# Fitting a nanobody to a bacterial anti-sigma factor antagonist

The site on this bacterial anti-sigma factor antagonist poses a problem of mixed chemistry. Its helices expose leucine, isoleucine, methionine and phenylalanine side chains among arginines, serines and a glutamate, while adjoining loops add a tyrosine and a histidine. Covering such a surface means shielding hydrocarbon from water without leaving polar groups short of partners.

Target sequence: MTVSPRRYANAVVLSVAGRLDQDTCDDFRLELMKHVEQTARDGGAIVLDLGGLEYVSSAGLRCFMLASRQAKSQHGRILVASLQPMVAEIFEISHFNLVFQVLPTVREALGATSSDALAAYEKA

Starting nanobody sequence: QLQLVESGGGLVQAGGSMRLSCAASGSVPGSWMGWHRQAPGKQRELVAAILDEFTIFDDSVKGRFTISRDNTKNTVYLQMNSLKVEDTAVYYCARIVLEPPYRLYWGQGTQVTVSS

This is the structural model for those sequences.
């Protein structure tokens, strides 16, 4: 499981690859929460690019819920993009769309955060 | 073999309260459990869900319903207060088992009828 950050103006895209399960979720949680805290200081947003995420367990869903709670307490935003079909089904049935705004692509998610973030993404 | 058994449904007057229970027959650690409902002529929709200490509620029931879990009894409860006629539906318990392969379990449903 890997996490690769990229900044676009006030937004950070976190590209996650692999499996999010009991063995990987603690490392993921720590990495994600660093970015959530930074977003609070900058007034920006996090885009979770889950295009490389092949699987998520209950432990992984818990990691997403922890991040959501922290972001909300800091008036930050977390958006989700690029779900693979299996993970999308899990999100749909569990109604994680009530927790996160889910968009088909990273580009669309960045556009929902700010015009500056989208412009930065398109120049990269 | 995992089975979900709902209980507690019935007839109640608007403004009343009702508690639904859902007992799971097997022990499955750390799984998502929730309640959905289906009103006549409508699609099944989420009411509430619980994952550990985290809860999710549909906006239509927020502040009126609470959800809780007793892991020693493998049971999830839905406390419904200030019931409205529009809460009338068949309520289904659901459980997602995220051990590979992914599995979703539904109960058979329990009718809740709210009369004016």
């Amino acid at each position: 499981m890997t996490v690769s950050p990229r900044r676009y103006a006030n937004a950070v895209v976190l590209s996650v690859a692999g499996r999010l399960d009991q063995d990987t979720c603690d490392d993921f949680r720590l990495e994600l929460m660093k970015h959530v805290e930074q977003t609070a200081r900058d007034g920006g947003a996090i885009v979770l690019d889950l295009g490389g995420l092949e699987y998520v367990s209950s432990a992984g869903l818990r990691c997403f819920m922890l991040a959501s709670r922290q972001a909300k307490s800091q008036h930050g935003r977390i958006l989700v993009a690029s779900l693979q079909p299996m993970v999308a089904e899990i999100f749909e049935i569990s109604h994680f769309n009530l927790v996160f705004q889910v968009l088909p692509t990273v580009r669309e998610a960045l556009g929902a955060t700010s015009s500056d973030a989208l412009a930065a993404y398109e120049k990269a | 073999q995992l089975q979900l058994v709902e209980s507690g449904g019935g007839l109640v007057q608007a403004g009343g309260s009702m508690r639904l229970s859902c007992a799971a027959s097997g022990s499955v650690p750390g799984s998502w459990m929730g309640w959905h409902r289906q009103a006549p002529g409508k699609q099944r929709e989420l009411v509430a869900a619980i994952l550990d200490e985290f809860t999710i509620f549909d906006d239509s029931v927020k502040g009126r319903f609470t959800i809780s879990r007793d892991n020693t009894k493998n049971t999830v409860y839905l406390q419904m207060n200030s019931l409205k006629v529009e809460d009338t539906a068949v309520y289904y318990c659901a459980r997602i088992v995220l051990e590979p392969p992914y599995r979703l379990y539904w109960g058979q449903g329990t009718q809740v009828t709210v009369s004016s």

All structures and binding outcomes here are computed, and none is measured. Numbering is sequential along each chain and follows no antibody scheme. Each variant is made from, and compared with, the current lead, meaning the best design up to that point.

## p.Gly30Ala + p.Ser31Ala

Predicted affinity is about unchanged by p.Gly30Ala + p.Ser31Ala in CDR1. The original residues only graze target Ser58, and neither alanine makes a persistent contact, so there seems little to lose. Binder Ile56 picks up target His95, but the starting design remains the current lead.

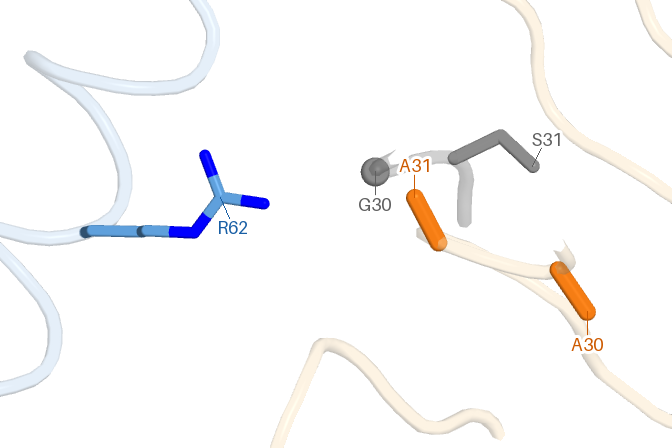
The p.Gly30Ala + p.Ser31Ala site, with the old binder laid onto the new pose, old side chains in gray, new ones in orange and target Arg62 in blue. The close-ups each come from a single predicted structure, whose polar contacts are dashed; some don't hold up in repeat predictions, and the text doesn't count them.

## p.Glu53Gln + p.Phe54Lys

The CDR2 variant p.Glu53Gln + p.Phe54Lys is a far poorer predicted binder. Binder Glu53 normally pairs with target Arg69, and Phe54 lies against target Met65, Leu66 and Arg69. The variant cannot be placed reliably, so its contacts are unknown. Removing an acid and adding a positive charge beside an arginine is plausibly costly, as is losing the ring.

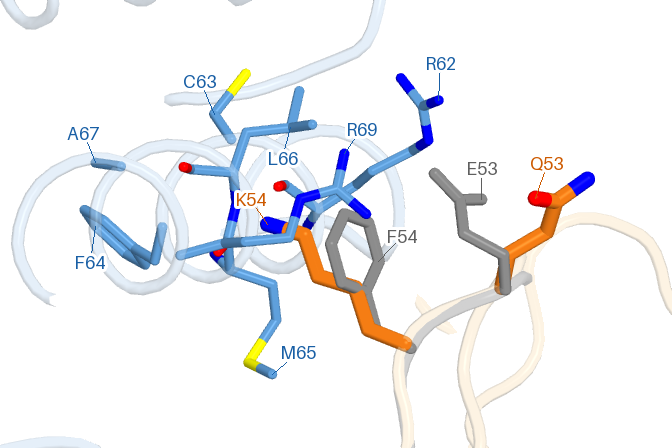
The p.Glu53Gln + p.Phe54Lys variant laid onto the earlier pose, near target Arg62, Met65, Leu66 and Arg69.

## p.Ser31Ala

Alone, p.Ser31Ala performs about as well as the current lead in silico. The faint contact with target Ser58 disappears, as does a backbone hydrogen bond from binder Leu98 to target Tyr55. The serine hydroxyl appears dispensable, though alanine offers no advantage and is not kept.

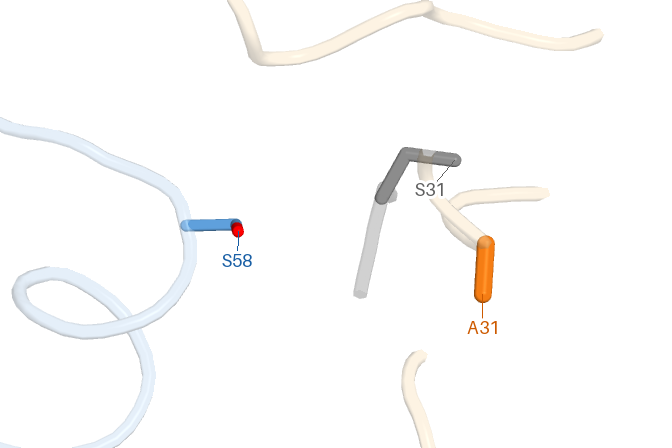
The p.Ser31Ala substitution beside target Ser58.

## p.Phe54Gln

With p.Phe54Gln, predicted affinity is lower. Glutamine still reaches target Met65 and Leu66 but not Arg69, which also loses its salt bridge to binder Glu53. A flexible amide probably covers this largely nonpolar patch less well than a phenyl ring.

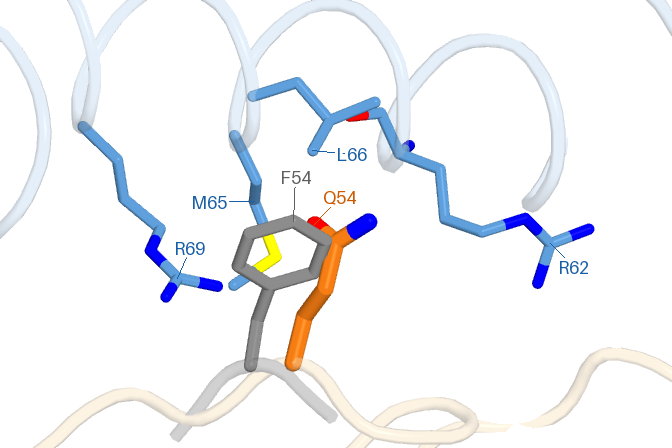
The p.Phe54Gln substitution with target Arg62, Met65, Leu66 and Arg69.

## p.Asp52Glu + p.Ile56Phe

The calculation is essentially indifferent to p.Asp52Glu + p.Ile56Phe in CDR2. Binder Glu52 stays against target Arg62 but exchanges the salt bridge for a hydrogen bond to target Ser58. Binder Phe56 meets target Met65 and Val99, whereas isoleucine meets Phe96, Leu98 and Val99. The salt bridge to target Arg69 also goes, while binder Tyr102 gains a hydrogen bond to the target Val56 backbone. Gains and losses may cancel, and neither substitution is retained.

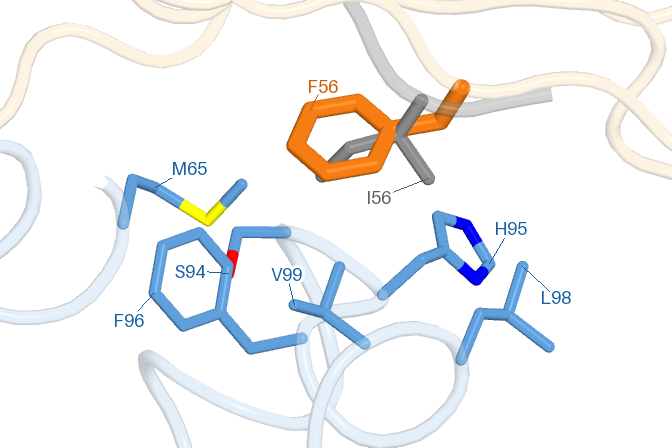
The p.Ile56Phe substitution among target Met65, Phe96, Leu98 and Val99.

## p.Ile56Asn

The p.Ile56Asn variant underperforms in silico. Asparagine merely brushes target Met65 and Val99, giving up isoleucine's hydrophobic packing, and binder His36 loses its hydrogen bond to target His95. Since phenylalanine is tolerated in the preceding pair, nonpolar character seems to matter more here than exact shape.

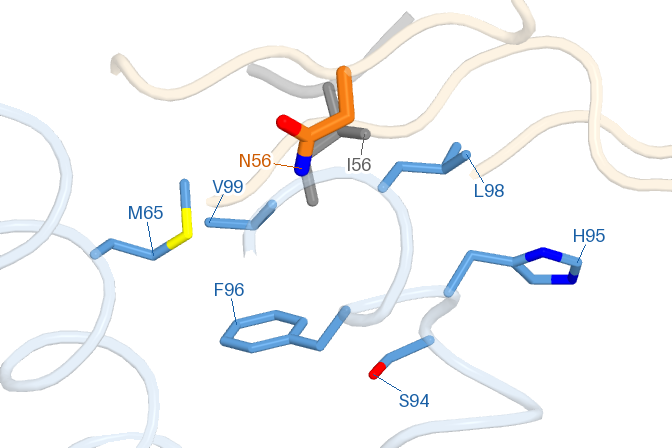
The p.Ile56Asn substitution with target Met65, His95, Phe96, Leu98 and Val99.

## p.Ser31Leu + p.Leu51Arg

The combination p.Ser31Leu + p.Leu51Arg is strongly disfavored by the calculation. In the current lead, Ser31 is peripheral, while Leu51 of CDR2 rests on target Leu61 and Arg62. No dependable model of the new complex emerges. An arginine facing target Arg62 could be repelled, but the added bulk in CDR1 may also contribute.

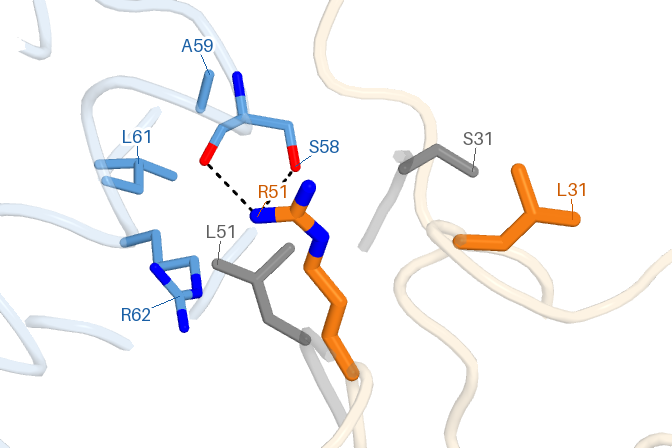
The p.Ser31Leu + p.Leu51Arg substitutions near target Ser58, Ala59, Leu61 and Arg62.

## p.Asp58Trp

Predicted affinity is higher with p.Asp58Trp in CDR2. Aspartate scarcely reaches target Leu98, whereas tryptophan packs against it. The broad indole presumably shields a hydrophobic side chain that a short carboxylate leaves exposed. This variant becomes the current lead.

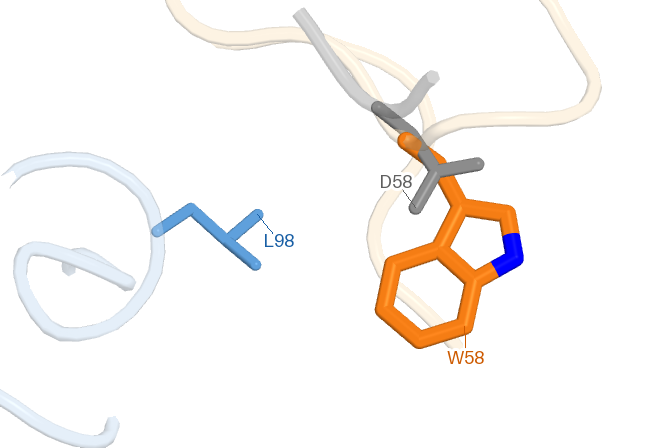
The p.Asp58Trp substitution beside target Leu98.

## p.Glu99Thr + p.Tyr102Pro

In CDR3, p.Glu99Thr + p.Tyr102Pro gives a better predicted binder. Binder position 99 only skims target Tyr55 with either side chain. Proline keeps tyrosine's contacts with target Met86 and Ile90 and adds Glu89 and Ile93, although some packing on target Arg62 and Ser94 is lost elsewhere. Its compact ring may fit the helix closely and steady the loop, but the effects of the two substitutions cannot be separated. Both are carried forward.

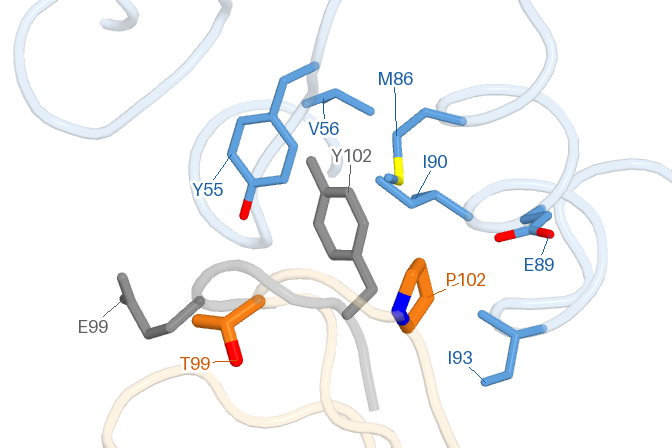
The p.Glu99Thr + p.Tyr102Pro substitutions with target Tyr55, Met86, Glu89, Ile90 and Ile93.

## p.Trp32Gln

The CDR1 variant p.Trp32Gln outperforms the current lead in silico and replaces it. Both side chains touch target Ser94 and hydrogen-bond to its backbone, and glutamine gives up a contact with target Phe96. The contacts alone do not explain the gain; perhaps the smaller donor is easier to accommodate.

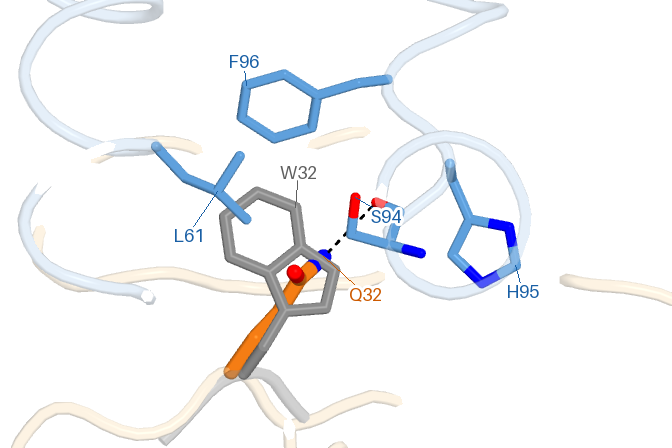
The p.Trp32Gln substitution near target Leu61, Ser94, His95 and Phe96.

## p.Leu51Ile

The calculation disfavors p.Leu51Ile. The side chain shifts from target Leu61 to Ser58, and binder Pro100 loses target Met86. Further new contacts with target Ser58 apparently do not compensate. Because these residues are isomers, the preference probably reflects where the side chain branches.

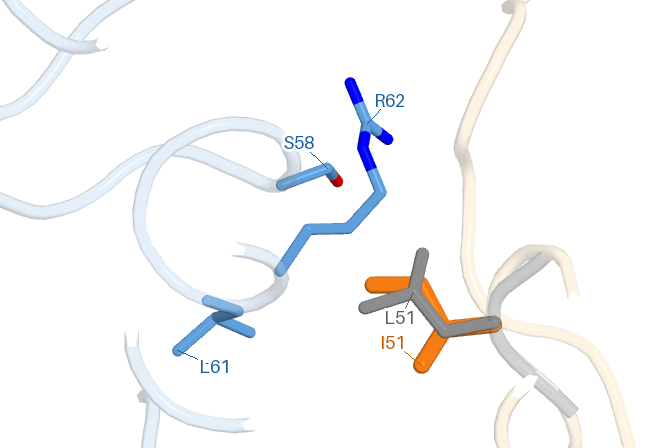
The p.Leu51Ile substitution with target Ser58, Leu61 and Arg62.

## p.Asp52Gly + p.Pro102Trp

Predicted affinity is much lower for p.Asp52Gly + p.Pro102Trp. Glycine forfeits the salt bridge to target Arg62, while tryptophan holds target Glu89 and Ile93 but loses Met86 and Ile90. Binder Leu98 also parts from target Tyr55, Ser57 and Ile90, suggesting that CDR3 is unseated. Either substitution, or both, could be responsible.

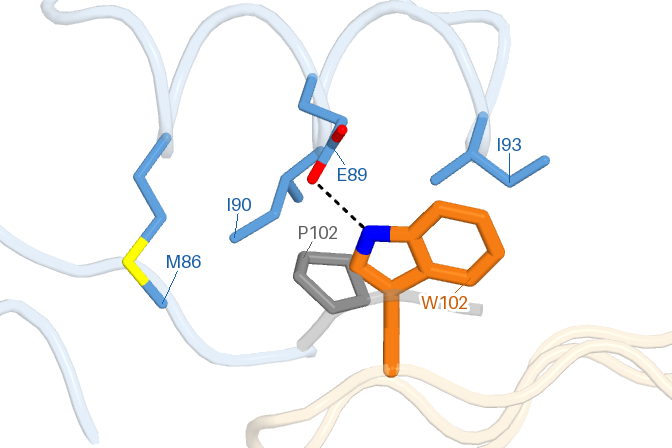
The p.Pro102Trp substitution beside target Met86, Glu89, Ile90 and Ile93.

## p.Trp58Asp + p.Leu104Tyr

The pair p.Trp58Asp + p.Leu104Tyr is favored by the calculation and becomes the current lead. Restoring aspartate removes that position's packing on target Leu98. In CDR3, where leucine hardly touches target Ile93, tyrosine lies against it and hydrogen-bonds to both its backbone and target His95. These interactions may outweigh the lost packing, although the result belongs to the pair.

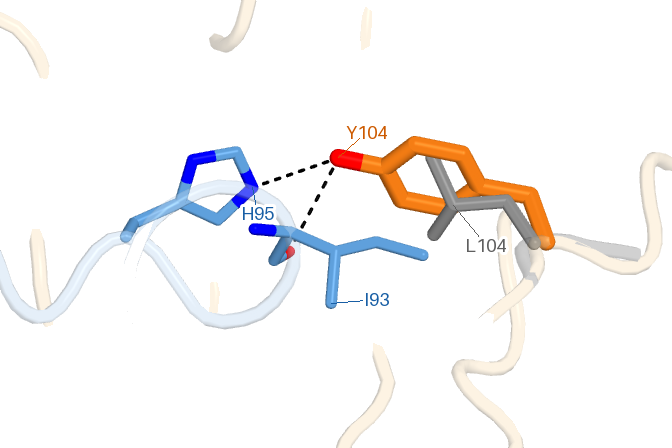
The p.Leu104Tyr substitution with target Ile93 and His95.

## p.Pro102His

Introducing p.Pro102His yields a poorer predicted binder. Histidine keeps target Met86 and Ile90 and hydrogen-bonds to Glu89, but loses Ile93. Binder Leu98 moves from target Ser57 and Ile90 to Ser58, and binder Gly30 loses its backbone hydrogen bond to target Arg62. The new polar contact seems not to repay the altered fit.

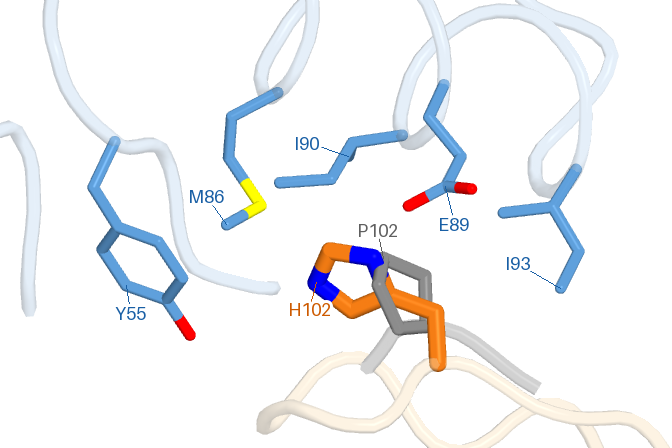
The p.Pro102His substitution among target Tyr55, Met86, Glu89, Ile90 and Ile93.

## p.Phe54Ile

The p.Phe54Ile variant underperforms by a wide margin in silico. Isoleucine retains target Met65 but misses Leu66 and Arg69, and binder Leu98 loses target Ser57 and Leu61. Hydrophobicity alone therefore appears insufficient. Taken with the glutamine result, this points to the reach and flat face of the phenyl ring.

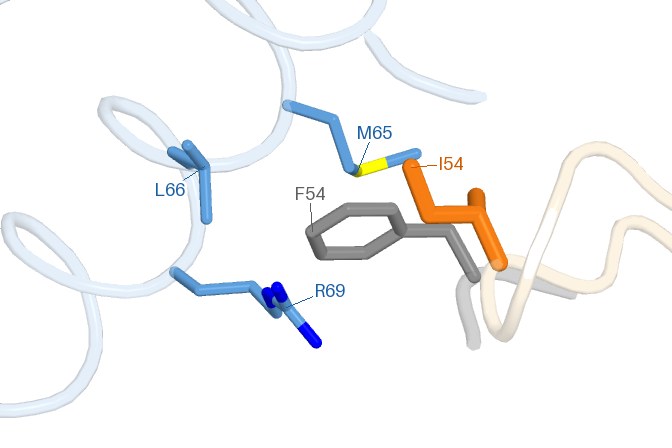
The p.Phe54Ile substitution beside target Met65, Leu66 and Arg69.

## p.Pro102Val

With p.Pro102Val, predicted affinity is lower. Valine touches target Glu89 and Ile90 but lacks proline's contacts with Met86 and Ile93. Neither it nor the larger residues tried here cover this helical patch as fully, which suggests a role for proline's shape or backbone constraint.

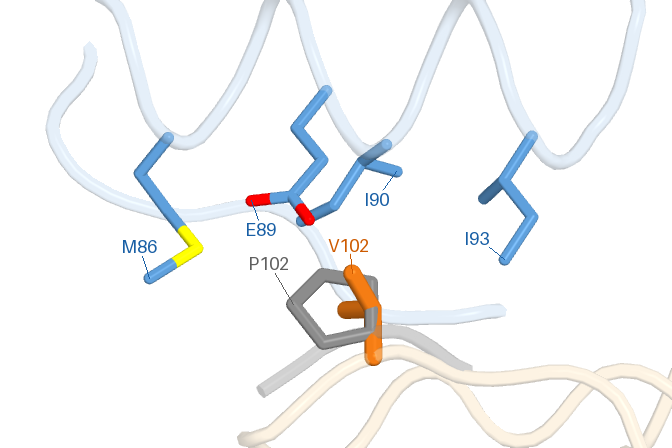
The p.Pro102Val substitution with target Met86, Glu89, Ile90 and Ile93.

## p.Tyr104Trp

The p.Tyr104Trp variant is roughly level with the current lead in silico. Tryptophan preserves the packing on target Ile93 and the hydrogen bond to its backbone. It drops the bond to target His95, which binder His36 takes up, and binder Pro100 loses target Tyr55. Either aromatic donor seems adequate, and tyrosine stays.

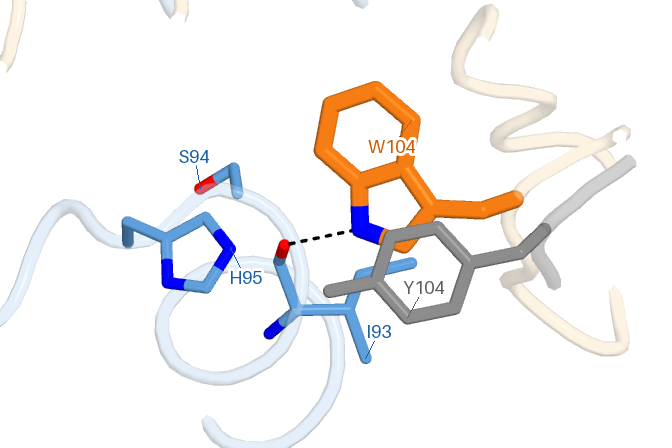
The p.Tyr104Trp substitution near target Ile93, Ser94 and His95.

## p.Ile96Trp + p.Pro100Lys

The calculation heavily disfavors p.Ile96Trp + p.Pro100Lys in CDR3. Tryptophan keeps target Ile93, adding a hydrogen bond to its backbone and packing on His95. Lysine keeps target Tyr55, loses Met86 and brings its positive charge near target Arg19. Binder Gln32 and Gly30 lose their hydrogen bonds to target Ser94 and Arg62, respectively, though Gly30 finds target Ser58. Crowding and repulsion are both plausible causes, and this variant cannot distinguish them.

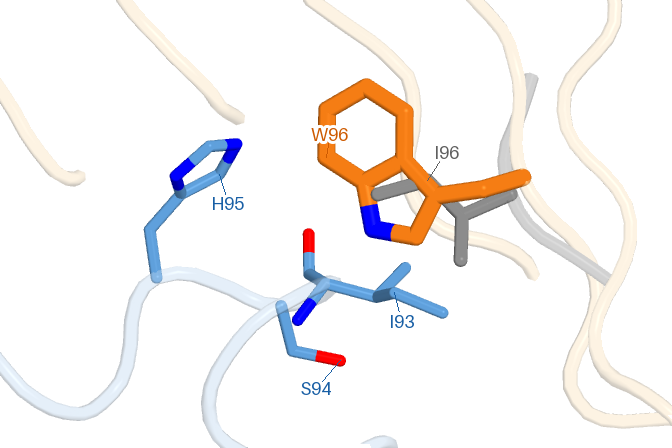
The p.Ile96Trp substitution with target Ile93, Ser94 and His95.

## The resulting design

The best design overall carries p.Trp32Gln + p.Glu99Thr + p.Tyr102Pro + p.Leu104Tyr, with binder position 58 back at aspartate. It is a far better predicted binder than the start, and its interface is modelled with confidence.

Final nanobody sequence: QLQLVESGGGLVQAGGSMRLSCAASGSVPGSQMGWHRQAPGKQRELVAAILDEFTIFDDSVKGRFTISRDNTKNTVYLQMNSLKVEDTAVYYCARIVLTPPPRYYWGQGTQVTVSS

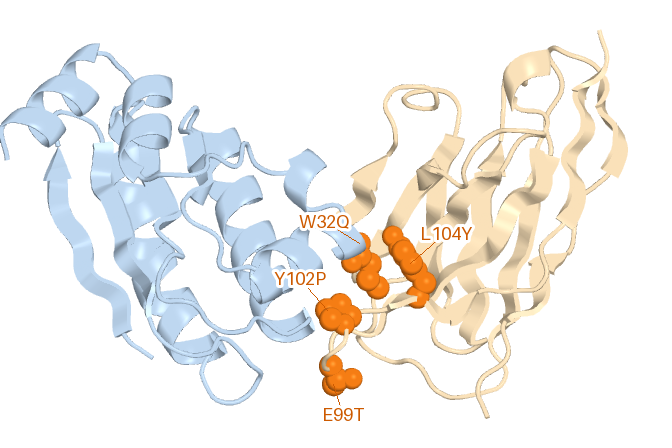
The whole final complex, with the target pale blue, the binder pale orange and side chains that differ from the start as orange spheres.

## What this target wants from a binder

In CDR2, the predictions favor well-shaped nonpolar side chains: Phe54 across target Met65, Leu66 and Arg69, Leu51 beside target Leu61 and Arg62, and a hydrophobic residue at position 56 near target Val99. Binder Asp52 and Glu53 complement the target's arginines, although one variant loses both salt bridges at no net predicted cost.

In CDR3, they favor Pro102 against the target helix from Met86 to Ile93, and an aromatic hydrogen-bond donor at position 104 facing the target Ile93 backbone. Binder Leu98 bridges target Tyr55, Leu61 and Ile90, but is never itself substituted. In CDR1, glutamine is preferred to tryptophan at position 32, while positions 30 and 31 tolerate alanine.

The predictions argue against polar replacements at binder positions 54 and 56, isoleucine at 51 or 54, and giving up Pro102. Positive charges near the target's arginines also look best avoided, though that evidence comes only from paired substitutions.